Side-chain swaps in a nanobody against an Lrp/AsnC family regulator

The starting design is a 113-residue nanobody (VHH) that sets all three CDRs and part of its framework against a largely helical surface of its target, an Lrp/AsnC family transcriptional regulator from Rhodobacterales. All structures and outcomes here are computed, with no binding measurements behind them.

Target sequence: MSTCVFIQLRCKPGTTYEVANEIVLRELHSELYSTSGNYDLLLKLYVDEDNDVGKFVNDNLLDIPNIERSLTTLTFKAF

Starting nanobody: QVQLQESGGGLVQPGGSLRLSCAASGTSSLSGSLGWYRQAPGKERELVASIYSTGLIKYAESVEGRFTISRDNVKNTLYLQMNSLKPEDTAMYYCRDFRRSSWGQGTQVTVSS

Predicted complex (target, then binder):
Amino acid sequence: MSTCVFIQLRCKPGTTYEVANEIVLRELHSELYSTSGNYDLLLKLYVDEDNDVGKFVNDNLLDIPNIERSLTTLTFKAF
Amino acid sequence: QVQLQESGGGLVQPGGSLRLSCAASGTSSLSGSLGWYRQAPGKERELVASIYSTGLIKYAESVEGRFTISRDNVKNTLYLQMNSLKPEDTAMYYCRDFRRSSWGQGTQVTVSS
């Protein structure tokens, strides 16, 4: 069973596509979009229920260079 | 078994070479995007080499030109050839599939005279 998680990323100016490309290369995303507003990317991914979501994100996403800020949103029910 | 096992570490003199191996046990295949990480005492883990499912390879600046990552899909094994080793390369080395959360035991590399 996997938990659906949304993550918004703010990237160092001029680096958004480098960050996005690394996420794609690591095959972390279910969906990935560039966005307007306070964040630059919106990432949908799934984390195995056996795994700590925070640890997974820290170990597999946040070591990517040029990420300045992240906001993780857990989900509970899909309609 | 679904875990990756690292091997090939050891004690080596500066300028020496080692080849690390990472084997998947059980029915797992090393077909995804993979990386080699290292962690020195008191430091954070860092990604030093990656090989992606597309075939693209990337290296950290500190090891580029000295380390070579490769994958043998027949043997289901990931390698890290480390040449021109320096004392600052001393660390526990780990291989990992980017989509998994678990870390193996690692293999110790120690570079000293």
């Amino acid at each position: 069973m996997s938990t659906c998680v949304f993550i918004q990323l703010r990237c160092k100016p001029g680096t958004t596509y480098e960050v996005a490309n690394e996420i794609v290369l690591r095959e972390l995303h279910s969906e990935l979009y560039s966005t307007s507003g306070n964040y630059d990317l919106l990432l949908k991914l799934y984390v195995d229920e056996d795994n700590d979501v925070g640890k997974f994100v820290n170990d597999n996403l946040l070591d990517i260079p040029n990420i300045e800020r992240s906001l993780t949103t857990l989900t509970f029910k899909a309609f | 078994q679904v875990q990756l096992q690292e091997s090939g570490g050891g004690l080596v003199q500066p300028g020496g070479s080692l080849r690390l191996s990472c084997a998947a046990s059980g029915t797992s295949s090393l077909s995804g995007s993979l990386g080699w990480y290292r962690q020195a005492p008191g430091k954070e883990r860092e990604l030093v080499a990656s090989i992606y499912s597309t075939g693209l390879i990337k290296y950290a600046e500190s090891v580029e030109g000295r380390f070579t990552i490769s994958r043998d899909n027949v043997k289901n094994t990931l390698y890290l050839q480390m040449n021109s080793l320096k004392p600052e390369d001393t660390a526990m080395y780990y291989c990992r599939d980017f989509r998994r959360s678990s870390w193996g035991q690692g293999t110790q590399v120690t570079v000293s005279s």

Residues are numbered sequentially along each chain, not by an antibody scheme, and every swap is in the nanobody. Its S33 in CDR1 and Y52, S53, L56 and K58 in CDR2 gather around target E22, L25, R26 and E27. From CDR3, F98 lies against target R26 and R99 reaches target E27, while R96, R100 and S101 make hydrogen bonds in the patch formed by target N51, D59 and N60. Framework W103 meets target D59, and framework R45 sits near the like charge of target K55. This design is the first running best.

1. Nanobody T54 grazes target L25, and F98 rests on target R26. What does T54G+F98V do? Predicted affinity decreases. The nanobody settles into a different pose, with V98 against target N60 and its backbone hydrogen-bonded to target N51, while G54 makes only faint contact. Losing the ring on target R26 may permit the shift, but the glycine could also contribute.

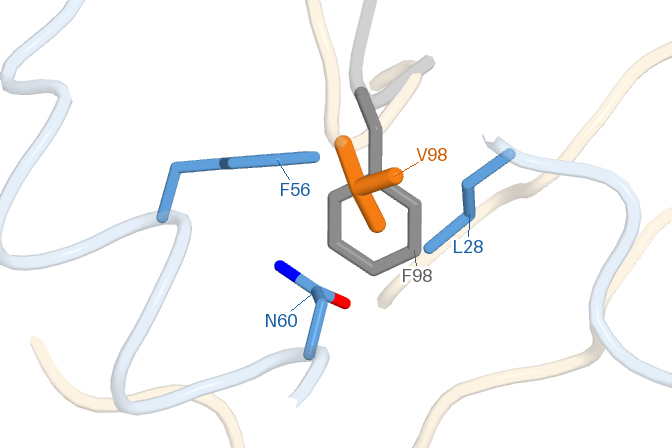
F98V near target L28, F56 and N60, with the old nanobody laid onto the new pose, the old side chain gray, the new one orange and target residues blue. Throughout, dashed lines are the polar contacts of just the one model drawn; the discussion ignores those that don't recur across predictions.

2. Nanobody K58 forms a salt bridge with target E22. How does the neutral swap K58Q fare? It comes out behind in the prediction. Q58 only brushes target E22 and L25, and nanobody S101 loses its hydrogen bond to target N51. Glutamine is long and polar, but it probably cannot replace a positive charge facing this glutamate.

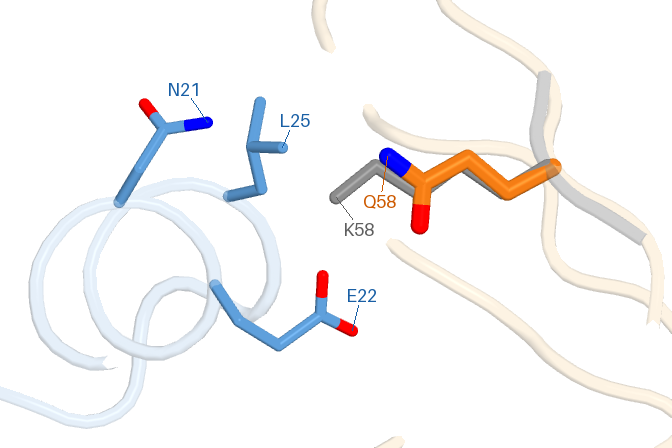
K58Q beside target N21, E22 and L25.

3. Nanobody T54 has only glancing contact with target L25. What happens with the larger side chain of T54F? The swap is predicted to be harmful. F54 finds no lasting contact with the target, so the mutant likely exposes a hydrophobic ring and gets nothing in return.

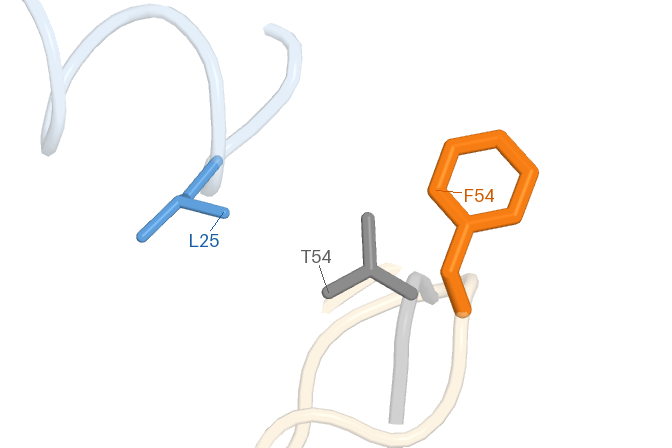
T54F with target L25.

4. Nanobody S53 hydrogen-bonds to E27, in a target loop. What follows from S53R? Predicted affinity increases, and this mutant becomes the running best. R53 lies along target E27 and forms a salt bridge with it. Pairing opposite charges plausibly helps in this design, although serine already offered the glutamate a suitable partner.

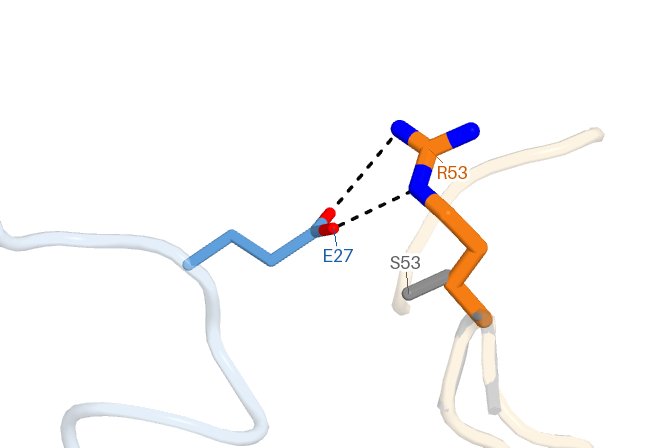
S53R with target E27.

5. The ring of nanobody F98 sits against target R26. How does F98M, which keeps the position hydrophobic, compare? It falls far behind in the prediction. M98 still touches target R26, while nanobody S101 leaves target N51 and gains a backbone hydrogen bond to target K55. Hydrophobicity alone seems insufficient: an aromatic face can make a cation–π interaction with arginine, which methionine cannot reproduce.

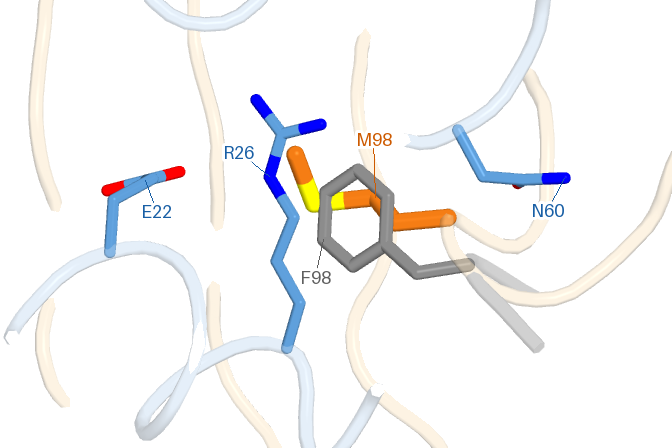
F98M among target E22, R26 and N60.

6. Nanobody Y52 hydrogen-bonds to target E22 and lies against both it and target L25, while R53 pairs with target E27. What is the effect of Y52R+R53F? The pair is predicted to destabilize the complex severely. No reliable pose emerges, so there are no new contacts to read. Removing the tyrosine and giving target E27 a nonpolar neighbor could each be costly.

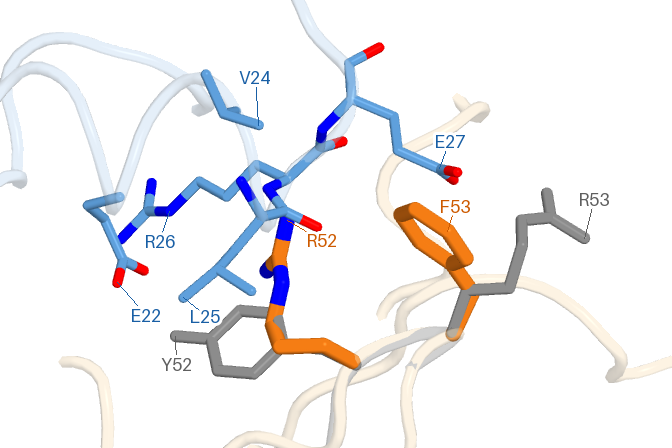
Y52R+R53F laid onto the earlier design's pose, near target E22, L25, R26 and E27.

7. Nanobody Y52 and K58 both engage target E22, through a hydrogen bond and a salt bridge respectively. Where does Y52N+K58E lead? Predicted affinity decreases sharply, and the nanobody cannot be placed with confidence. In the old pose, E58 would face a like charge and N52 would lack the tyrosine's reach and surface. Either could account for the loss.

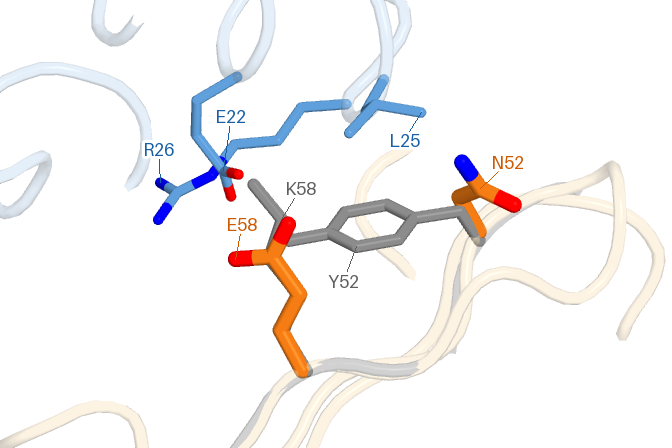
Y52N+K58E laid onto the earlier design's pose, near target E22, L25 and R26.

8. Nanobody S33 hydrogen-bonds to the backbone of target L25 and touches target R26, and R53 bridges to target E27. What does S33G+R53Y bring? It is predicted to be very harmful, leaving the pose uncertain. Glycine has no hydroxyl and tyrosine no positive charge, so both polar interactions may suffer, though their shares cannot be separated.

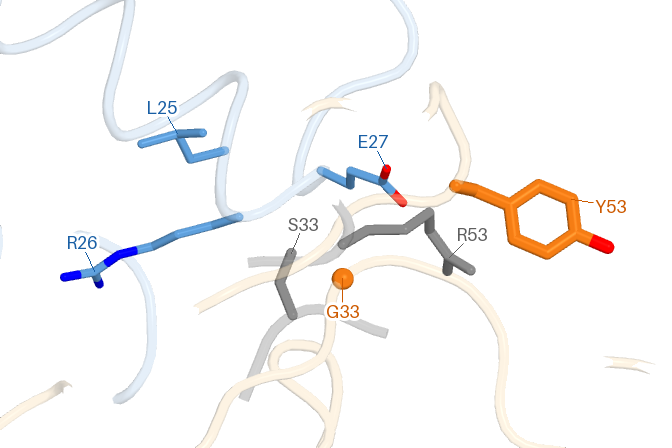
S33G+R53Y with target L25, R26 and E27.

9. Nanobody L56 leans on target L25, and R96 hydrogen-bonds to target N60 and the backbone of target D59. How does L56V+R96H, which shortens both, turn out? It comes out ahead in the prediction, and both swaps join S53R in the running best. V56 still meets target L25, and H96 keeps the bond to target N60. Elsewhere, framework Y37 gains a hydrogen bond to target D63 and nanobody Y52 reaches target R26, while S101 lets go of target N51. Shorter side chains may allow the surfaces to settle together differently, but neither swap can be credited alone.

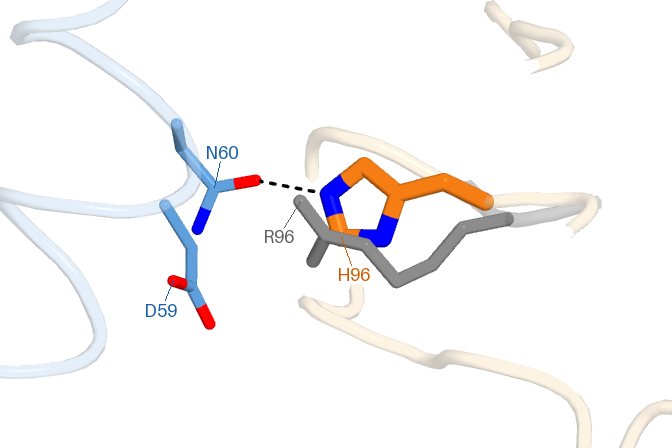
R96H beside target D59 and N60.

10. Nanobody H96 now bonds to target N60, with F98 still on target R26. What comes of H96R+F98Y? Predicted affinity decreases steeply. R96 bonds to target N60 and touches target D59, Y98 stays on target R26, and nanobody S101 regains its bond to target N51. These contacts do not explain the drop, which could stem from either swap.

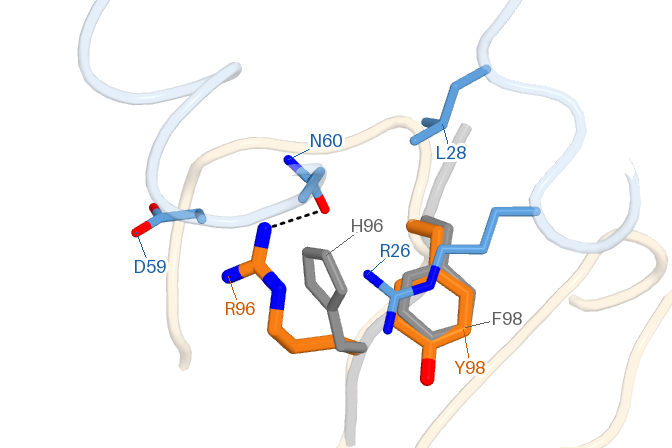
H96R+F98Y among target R26, L28, D59 and N60.

11. In the running best, Y52 bonds to target E22 and also covers target L25 and R26, whereas R99 only skims target R26, E27, L28 and F56. What about Y52K+R99I? The mutant lands far behind in the prediction, with no dependable pose. Lysine might seem suited to a neighboring glutamate, but it probably cannot replace the broad packing of a ring. The loss of R99 may add to the cost.

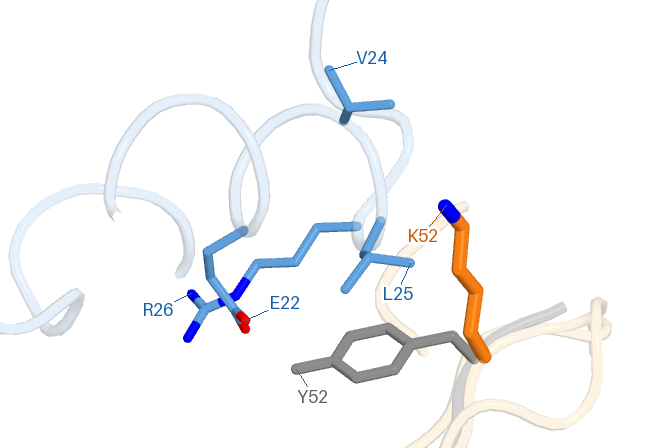
Y52K laid onto the earlier design's pose, near target E22, V24, L25 and R26.

12. Nanobody K58 pairs with target E22, and F98 contacts target R26. How do two conservative swaps, K58R+F98Y, perform? Together they are predicted to be strongly destabilizing. R58 keeps the salt bridge and Y98 keeps the arginine contact, though nanobody Y52 no longer packs against target E22. The bulkier R58 may disturb that tyrosine, but so small a change hardly explains so large a loss.

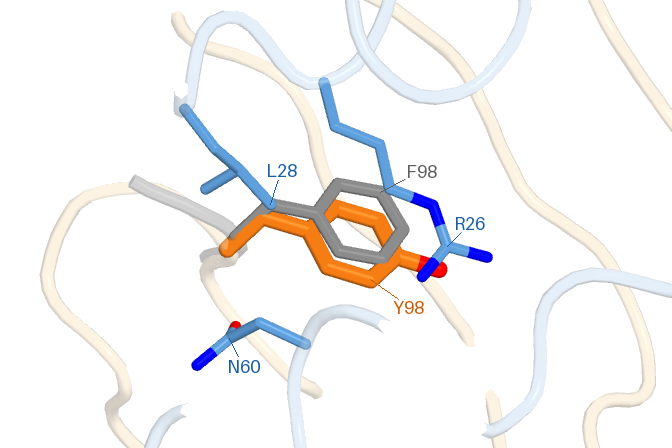
F98Y near target R26, L28 and N60.

13. Nanobody F98 offers target R26 an uncharged ring. What happens with F98R? The swap is predicted to be highly harmful. R98 stays against target R26, putting positive charges close together. Nanobody S33 loses its bond to the backbone of target L25, although K58 gains a bond to target N21 and contact with target L25. Repulsion likely compounds the loss of the ring.

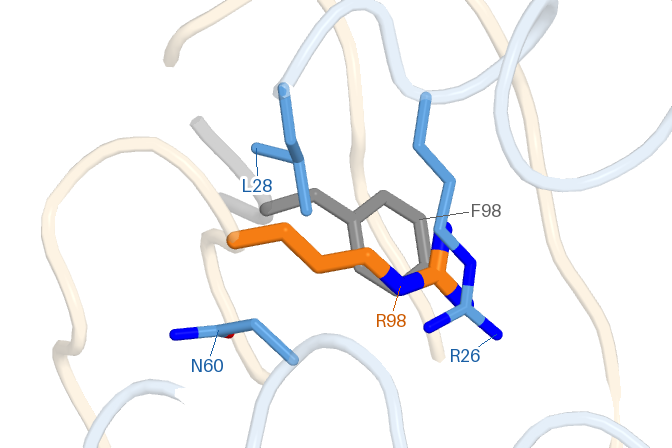
F98R near target R26, L28 and N60.

14. Nanobody Y52 and F98 both touch target R26, and Y52 also engages target E22 and L25. What does Y52V+F98I do? A large decrease in predicted affinity follows, and the pose is unresolved. Branched aliphatic side chains offer neither flat faces for the arginine nor a hydroxyl for the glutamate. That reading agrees with F98M, though it cannot apportion the loss here.

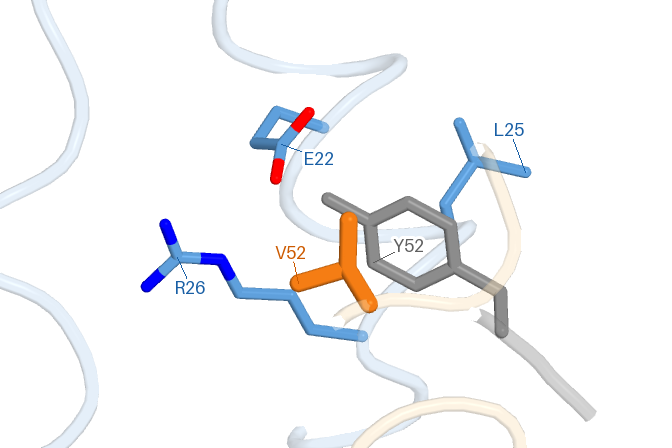
Y52V with target E22, L25 and R26.

15. Nanobody R99 lies loosely by target R26, E27, L28 and F56. How does R99Y compare? It is predicted to destabilize the complex. Y99 makes only light contact with target E27 and F56. The contacts say little about why, but arginine may supply a longer-range attraction to this acidic surface.

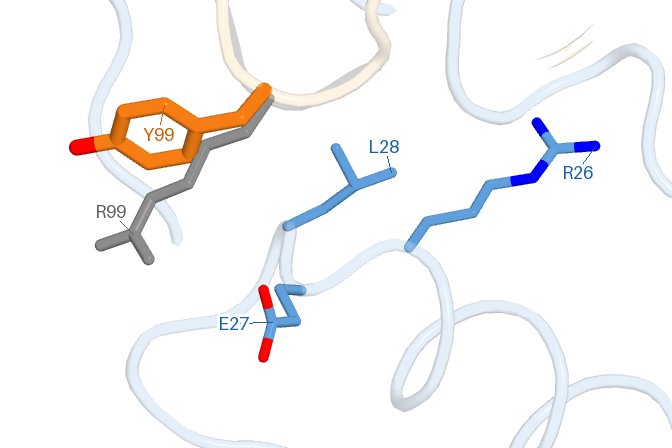
R99Y beside target R26, E27 and L28.

16. Nanobody V56 rests on target L25, and F98 on target R26. What is the result of V56Y+F98Y? The mutant comes out behind in the prediction. Each tyrosine keeps its predecessor's partner, so the contacts offer no clear cause. F98Y has now appeared in three unfavorable pairs, which casts suspicion on its added hydroxyl without isolating it.

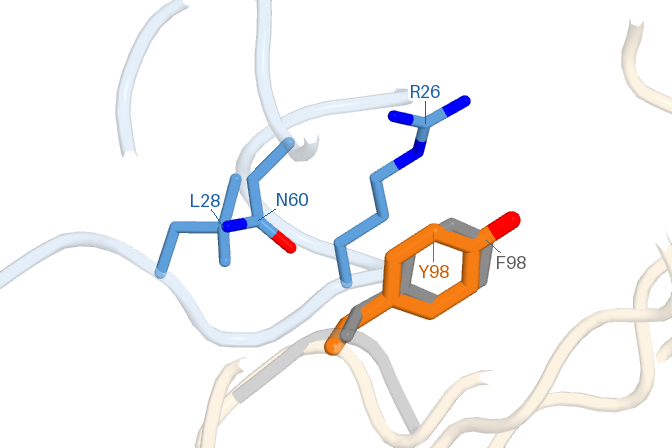
F98Y with target R26, L28 and N60.

17. Nanobody R53 lies along target E27 in a salt bridge. What happens when R53S restores the original residue? The swap is predicted to be harmless, leaving things about level, and the running best keeps R53. S53 again hydrogen-bonds to target E27. With V56 and H96 present, that bond appears sufficient, suggesting that arginine's earlier advantage depended on the rest of the interface.

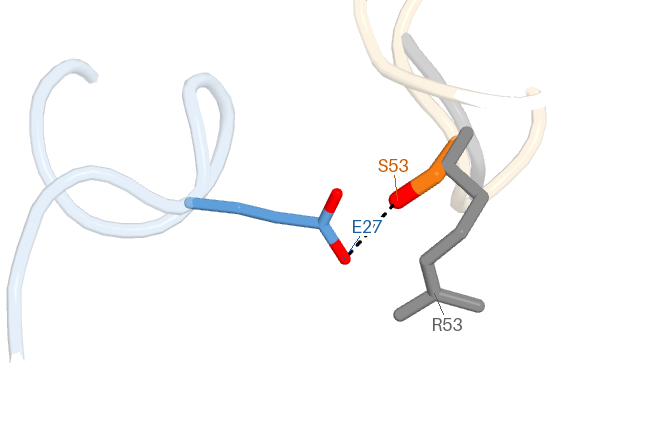
R53S with target E27.

18. Nanobody S33 sits against target R26 and bonds to the backbone of target L25. How does S33F fare? Predicted affinity decreases greatly, and no trustworthy pose is found. A serine that reaches the target's backbone probably has little spare room, so phenylalanine would crowd the interface as well as remove the hydroxyl.

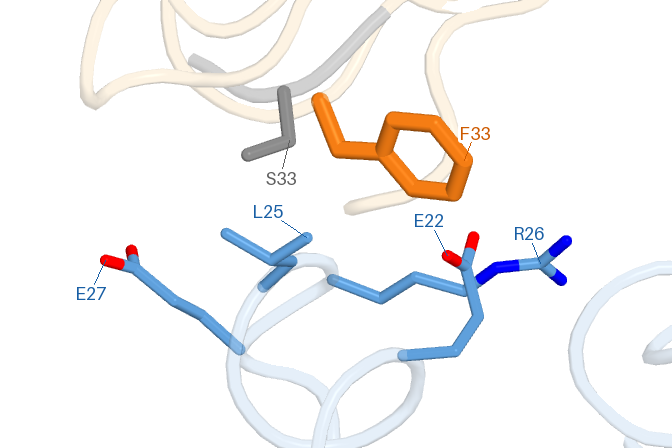
S33F among target E22, L25, R26 and E27.

19. In the running best, S101 touches target F56 and hydrogen-bonds to target N60. What does the longer side chain of S101Q do? It is predicted to be harmful. Q101 lies against target N51 and F56 but lacks the bond to target N60. Glutamine likely overshoots a partner that serine is the right length to reach.

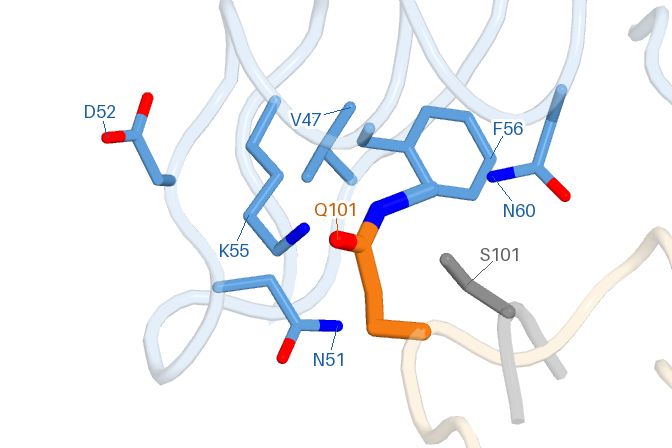
S101Q near target N51, K55, F56 and N60.

The best design overall is mutant 9, which carries S53R+L56V+R96H. It comes out ahead of the start in the prediction, and its interface is modelled with confidence.

Final nanobody: QVQLQESGGGLVQPGGSLRLSCAASGTSSLSGSLGWYRQAPGKERELVASIYRTGVIKYAESVEGRFTISRDNVKNTLYLQMNSLKPEDTAMYYCHDFRRSSWGQGTQVTVSS

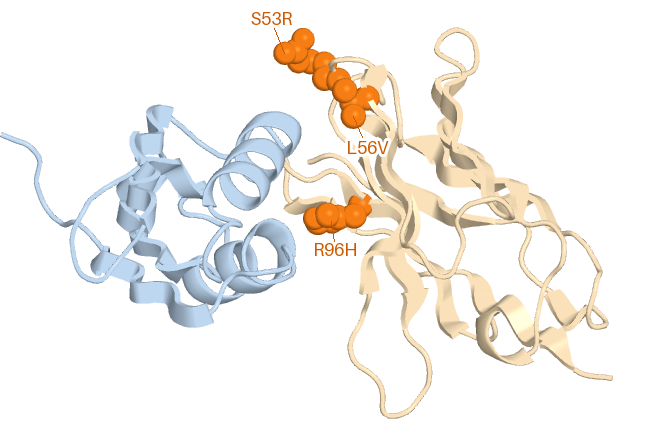
The whole final complex, with the target pale blue, the nanobody pale orange and the side chains changed by S53R+L56V+R96H as orange spheres.

The predictions favor a binder that surrounds target E22, L25 and R26 with closely fitted side chains. On the nanobody, that means a small hydrogen-bonding serine at 33, a tyrosine at 52 to span all three residues, a lysine at 58 to pair with target E22, and a phenylalanine at 98 against target R26. Single swaps support the choices at 33, 58 and 98, while the case for Y52 rests on its contacts and on paired swaps.

Around this core, the predictions favor a polar partner for target E27 at nanobody position 53, where arginine and serine do about equally well in the final design. They also favor valine at 56 and histidine at 96 as a pair, arginine at 99, and a short serine at 101 to bond with target N60. The framework completes the modelled interface, with Y37 on target D63 and both R45 and W103 on target D59, though no swap tests these.

The changes to avoid, by the same predictions, are bulk at nanobody position 33, loss of the rings at 52 or 98, loss of the positive charge at 58, a positive charge at 98, and a hydrophobic ring with no partner at 54. Even tyrosine at 98 is suspect, since a swap can keep a contact and still accompany a fall in predicted affinity.